Scientist: The target is a SnoaL-like polyketide cyclase from Actinomycetes: MSPEENKAIVANYLEQAWGKGDWAVAEEVVADDVVFHDQIREGDLPAGREGMREAMRRISTGLPDFTMDVHELIAEGDFVVIRWSSTGTHNGFFNGFPATGRSVTLESISIVRLKDGRIVEGWQEADQFGAARQLGMLPKGNMPKPMAWLVVKGIRLKDRLSRRGRTA

The starting nanobody, numbered sequentially along its chain, is: QVQLVESGGGLVQPGGSLRLSCAASGSISRLGRLGWYRQAPGEQRESVASMLLDIVLTYADSVKGRFTISRDNAKNTVALQMNSLKPEDTAVYYCHAARLRIGGNIDYWGQGTQVTVSS

Predicted complex (target, then binder):
Amino acid sequence: MSPEENKAIVANYLEQAWGKGDWAVAEEVVADDVVFHDQIREGDLPAGREGMREAMRRISTGLPDFTMDVHELIAEGDFVVIRWSSTGTHNGFFNGFPATGRSVTLESISIVRLKDGRIVEGWQEADQFGAARQLGMLPKGNMPKPMAWLVVKGIRLKDRLSRRGRTA
Amino acid sequence: QVQLVESGGGLVQPGGSLRLSCAASGSISRLGRLGWYRQAPGEQRESVASMLLDIVLTYADSVKGRFTISRDNAKNTVALQMNSLKPEDTAVYYCHAARLRIGGNIDYWGQGTQVTVSS
Repeated sequence: MSPEENKAIVANYLEQAWGKGDWAVAEEVVADDVVFHDQIREGDLPAGREGMREAMRRISTGLPDFTMDVHELIAEGDFVVIRWSSTGTHNGFFNGFPATGRSVTLESISIVRLKDGRIVEGWQEADQFGAARQLGMLPKGNMPKPMAWLVVKGIRLKDRLSRRGRTA
Repeated sequence: QVQLVESGGGLVQPGGSLRLSCAASGSISRLGRLGWYRQAPGEQRESVASMLLDIVLTYADSVKGRFTISRDNAKNTVALQMNSLKPEDTAVYYCHAARLRIGGNIDYWGQGTQVTVSS
């Protein structure tokens, strides 16, 4: 399929599955055994298409007013790149934290690979650090140097204890 | 919140042209679907033209080749260029935007602008 055809397939998928909740379209467009590579995602998601569905369920629970703004949709070869941002209010349990009531904007870049008109592989990078700051879970700036050194000392101690086993 | 305001409607003779404009409050860049609908008296509202994420353009068969949808991000507007107008194009024209939201799009509608094609 051409890059233009792949781009249109992804655009329709975003509208129908994500925007309208029409999961029959997701079953047509996303391969059952799709592989998502996400170093900073929740990590305990099921494999394949079911993992995508569970990720969306978690977003709907934590940010029920979640919306997307697509800034760029770029295709080359079998790849489609999506630069997007999303906004929601943290009004439910999300990423291990109860609702904070704060508004959050998450900046993201996603890459998907298509084969025969189906999404078979994907990657997503997102500004999780920025989102955590907006939710009040991290400081807005760099930590003072003495405090940063205390954090590093704690990390080093924990690593030494793990390597040696328990000291009791 | 997005608010949509149409302009550019009016009375025109058959074969003439009009350009409708829709100004948006807030960002309309990459709202999921942007488009134009119309409703003639006694008829149901119908889709005329739309664009999905600035990628996929769709036109009703009755207007294909005569109407062109476009977007001007600098002015935050969506336009419908209507050429070779026919009496059958007489209707109230509505600007429509749908923002992507998990579990259902959020739809925004303008108040409408009258287009009358009459000799």

Colleague: Every structure and every effect on binding here is a computational prediction, not a measurement.

Scientist: What does R101→L + I102→M do in the binder's CDR3?

Colleague: Computed binding goes down sharply. L101 still rests against target T67 but loses arginine's hydrogen bond to the P64 backbone. M102 keeps isoleucine's packing on target W18, I59 and F66, but not its backbone hydrogen bond with F66. Losing these bonds may loosen the loop, though the pair doesn't separate the two effects.

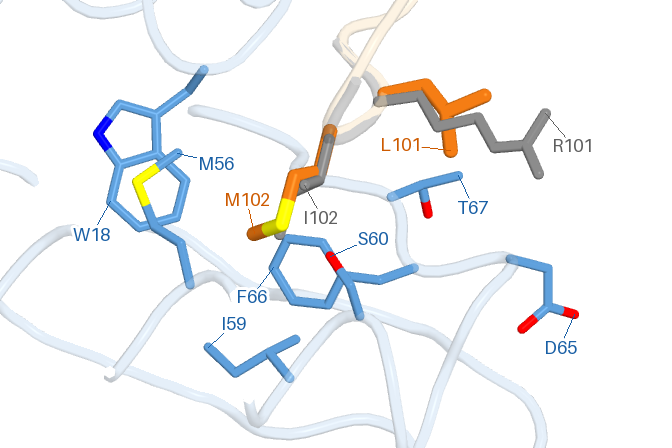
R101→L + I102→M, with old side chains gray, new ones orange, and target residues including W18, F66 and T67 blue. Each close-up shows one of several predicted models, with close polar atoms joined by dashes; some don't hold up in repeat predictions, and the text doesn't count them.

Scientist: And R101→F + I102→L at the same positions?

Colleague: This variant underperforms the parent in silico by a wide margin. F101 lies against target D65, F66 and T67 without bonding to P64, while L102 gives up target I59 and the backbone bond with F66. The ring's extra packing apparently cannot make up for those losses.

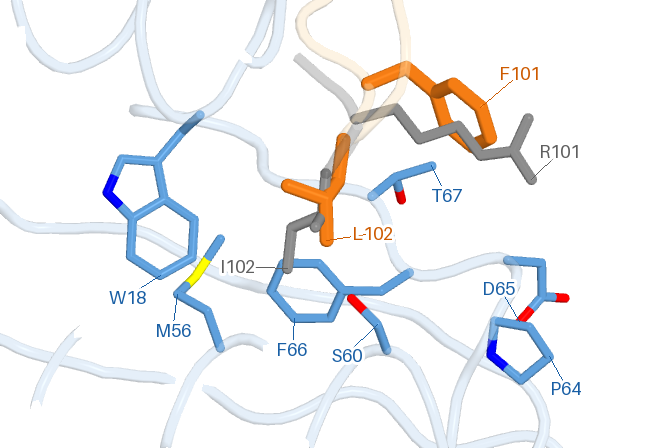
R101→F + I102→L beside target W18, D65, F66 and T67.

Scientist: How about R33→L + N105→K, in CDR1 and CDR3?

Colleague: It falls far below the parent in computed binding. In the parent, R33 forms a salt bridge with target E15, and N105 makes a backbone hydrogen bond with target G19. Leucine cannot supply that charge pair, but the variant has no reliable bound model, so its contacts are unknown.

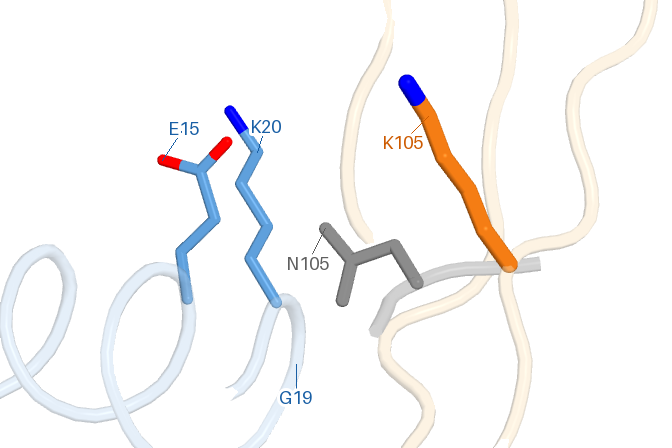
N105→K near target E15, G19 and K20.

Scientist: What happens with A98→Q in CDR3?

Colleague: Computed binding is essentially level, so the parent stays. Alanine has no stable contact, and glutamine only grazes target E15. Elsewhere, gains such as a backbone bond from binder G103 to target W18 may offset losses such as binder R101's bond to target P64.

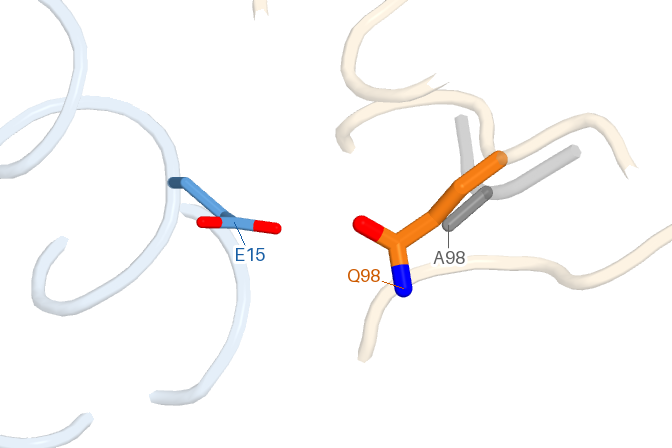
A98→Q with target E15.

Scientist: How does R33→Y + L100→H fare?

Colleague: It underperforms heavily in silico, and its position on the target is uncertain. Tyrosine lacks the charge that pairs with target E15. The parent's L100, in CDR3, sits among target L14, E15, G19 and M68, and the more polar histidine may suit that partly greasy patch less well. Either substitution could be responsible.

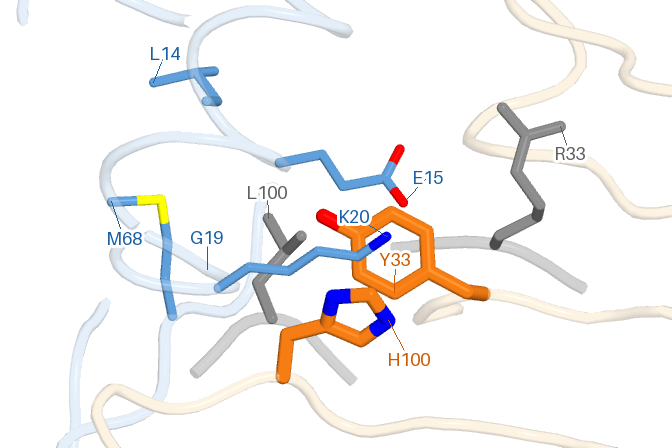
R33→Y + L100→H with target L14, E15, G19 and M68.

Scientist: What about L52→F + R99→E, in CDR2 and CDR3?

Colleague: There is a large drop in computed binding. The parent's L52 contacts target A11 and E15, and its R99 forms a salt bridge with target D69. Phenylalanine could crowd the helix and glutamate could repel D69, but no dependable complex is predicted to check either idea.

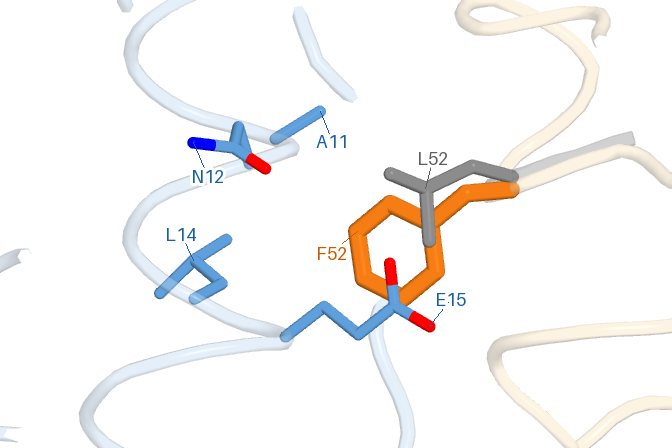
L52→F beside target A11, N12, L14 and E15.

Scientist: And R33→L alone?

Colleague: That is enough to send computed binding far down, and the binder no longer settles into a clear position. Leucine is shorter than arginine and uncharged, which suggests that the salt bridge to target E15 is an anchor. Its loss could also explain both pairs that replace binder R33.

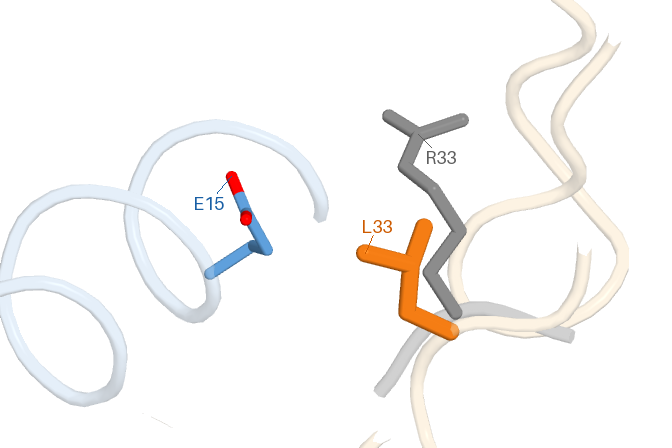
R33→L with target E15.

Scientist: What comes of L52→R + G103→Q?

Colleague: In silico it greatly underperforms the parent, with no trustworthy placement. Arginine brings a long, charged chain to where leucine meets target A11 and E15. The parent's G103, in CDR3, only skims target W18, G19 and K20, but glycine may allow a turn that glutamine resists. Neither explanation is isolated here.

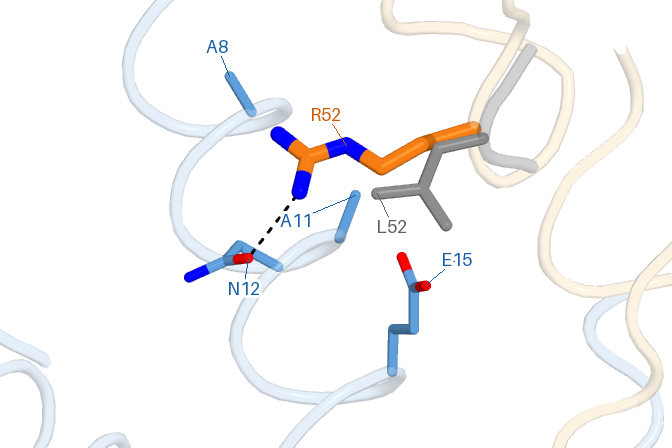
L52→R near target A8, A11, N12 and E15.

Scientist: How does R101→T + N105→D compare?

Colleague: Computed binding goes down a long way. T101 keeps target T67 but loses the bond to P64. D105 loses the backbone bond with target G19 and just brushes G19 and K20. The new negative charge finds no salt bridge, so CDR3 seems less securely held at both positions.

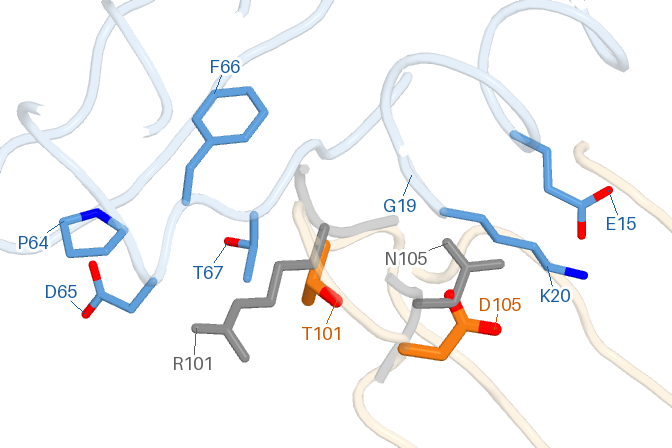
R101→T + N105→D with target G19, K20, P64 and T67.

Scientist: What does I102→M do by itself?

Colleague: It roughly matches the parent in silico and isn't carried forward. Methionine keeps the backbone bond with target F66 and adds M56 and S60 to its packing, while binder L100 and R101 lose some contacts. The large drop with R101→L + I102→M therefore probably comes from R101→L or from the combination.

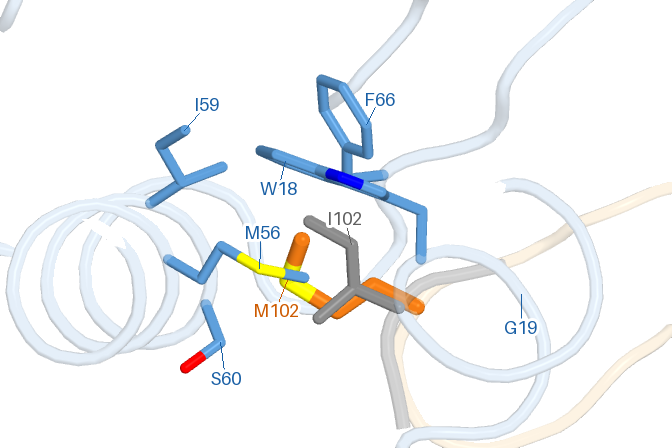
I102→M among target W18, M56, I59, S60 and F66.

Scientist: And S29→D + G104→M, in CDR1 and CDR3?

Colleague: The variant underperforms severely in silico, and its binding geometry is unresolved. The parent's S29 hardly meets target V70, while its G104 makes a backbone bond with target G19. Methionine might obstruct that close approach, or aspartate might be unwelcome near target D69.

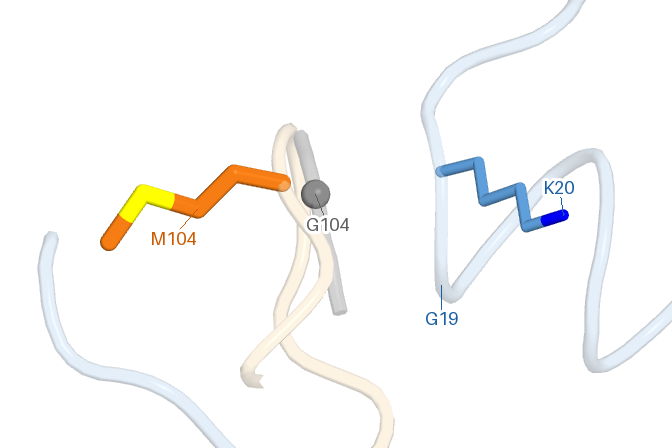
G104→M beside target G19 and K20.

Scientist: What about L53→I + N105→I, in CDR2 and CDR3?

Colleague: Computed binding goes down steeply. I53 keeps target A11 but trades V70 for K7 and L73. I105 leans on target K20 and loses the backbone bond with G19, while binder L100 and I102 shed some packing. Isoleucine branches close to the backbone, which may disturb either loop.

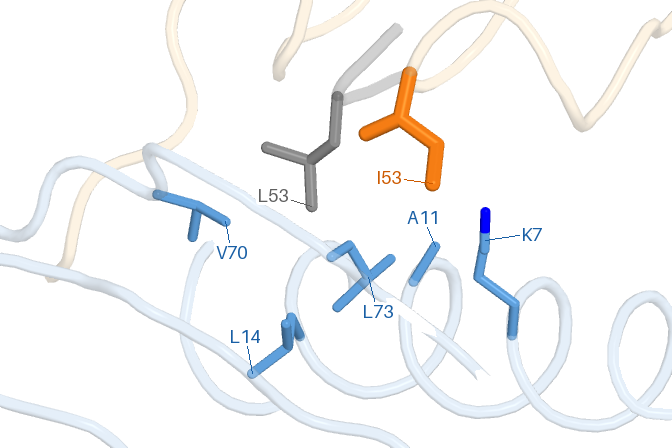
L53→I with target K7, A11, V70 and L73.

Scientist: How does I55→V + R101→K do, also in CDR2 and CDR3?

Colleague: It outperforms the parent in silico and takes its place. The smaller V55 stays on target K7 and exchanges L73 for A8. K101 preserves the positive charge, the bond to target P64 and the T67 contact, and also reaches the acidic D65. A closer fit to the helix or a better placed charge could explain the gain.

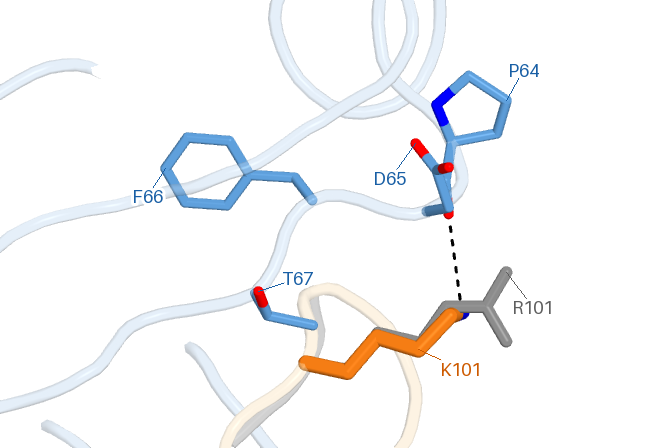
R101→K alongside target P64, D65, F66 and T67.

Scientist: On that parent, what does L100→W do?

Colleague: Computed binding goes up, making this the new parent. Tryptophan retains target L14 and E15 and the backbone bond with M68, and its packing shifts from M68 to W18, G19 and V70. The broad ring probably covers this patch more fully, outweighing the hydrogen bonds lost from binder K101 to target P64 and from binder G104 to target G19.

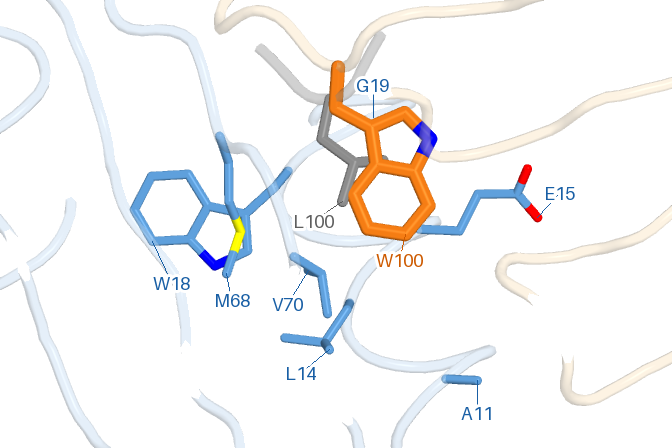
L100→W among target L14, E15, W18, G19, M68 and V70.

Scientist: And adding A98→Q + I102→L?

Colleague: This outperforms its parent in silico, and both substitutions are kept. In that parent, I102 contacts target S60 and F66. Leucine adds W18 and D65 while holding the backbone bond with F66, and binder N105 gains a bond to target G19. Q98, like alanine, has no lasting contact. Leucine's fit is a plausible cause, but glutamine could contribute by shaping the loop.

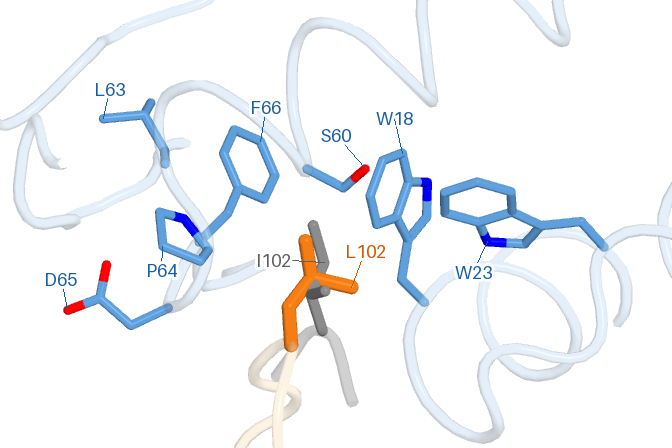
I102→L with target W18, S60, D65 and F66.

Scientist: Which design is best overall?

Colleague: The one carrying I55→V + A98→Q + L100→W + R101→K + I102→L. Its interface is confidently predicted, and it far outperforms the starting nanobody in silico: QVQLVESGGGLVQPGGSLRLSCAASGSISRLGRLGWYRQAPGEQRESVASMLLDVVLTYADSVKGRFTISRDNAKNTVALQMNSLKPEDTAVYYCHAQRWKLGGNIDYWGQGTQVTVSS

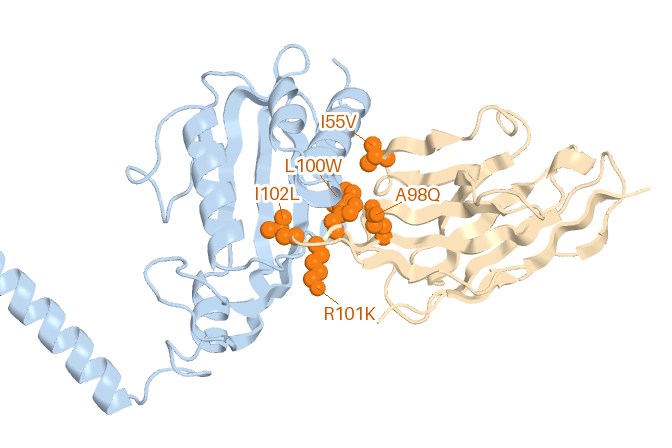
The whole final complex, with the target pale blue, the binder pale orange, and side chains that differ from the start as orange spheres.

Scientist: So what does this target want from a binder?

Colleague: The predictions favor hydrophobic packing flanked by positive charges. Binder R33 pairs with target E15 and has the clearest support, while binder R99 pairs with target D69. In CDR2, the aliphatic L52, L53, V55 and V56 cover the target helix around A8 and A11.

In CDR3, they favor a large aromatic at 100, a long positive side chain at 101 and a medium hydrophobic one at 102, with backbone bonds to target M68 and F66. Context seems to matter at binder 102, since leucine there appears in both a gain and a large loss.

They argue against removing binder R33. More tentatively, because these changes come in pairs, they disfavor an uncharged residue at binder 101, an acid at 99, extra bulk at 52, and replacing G103, G104 or N105 where the loop passes target G19.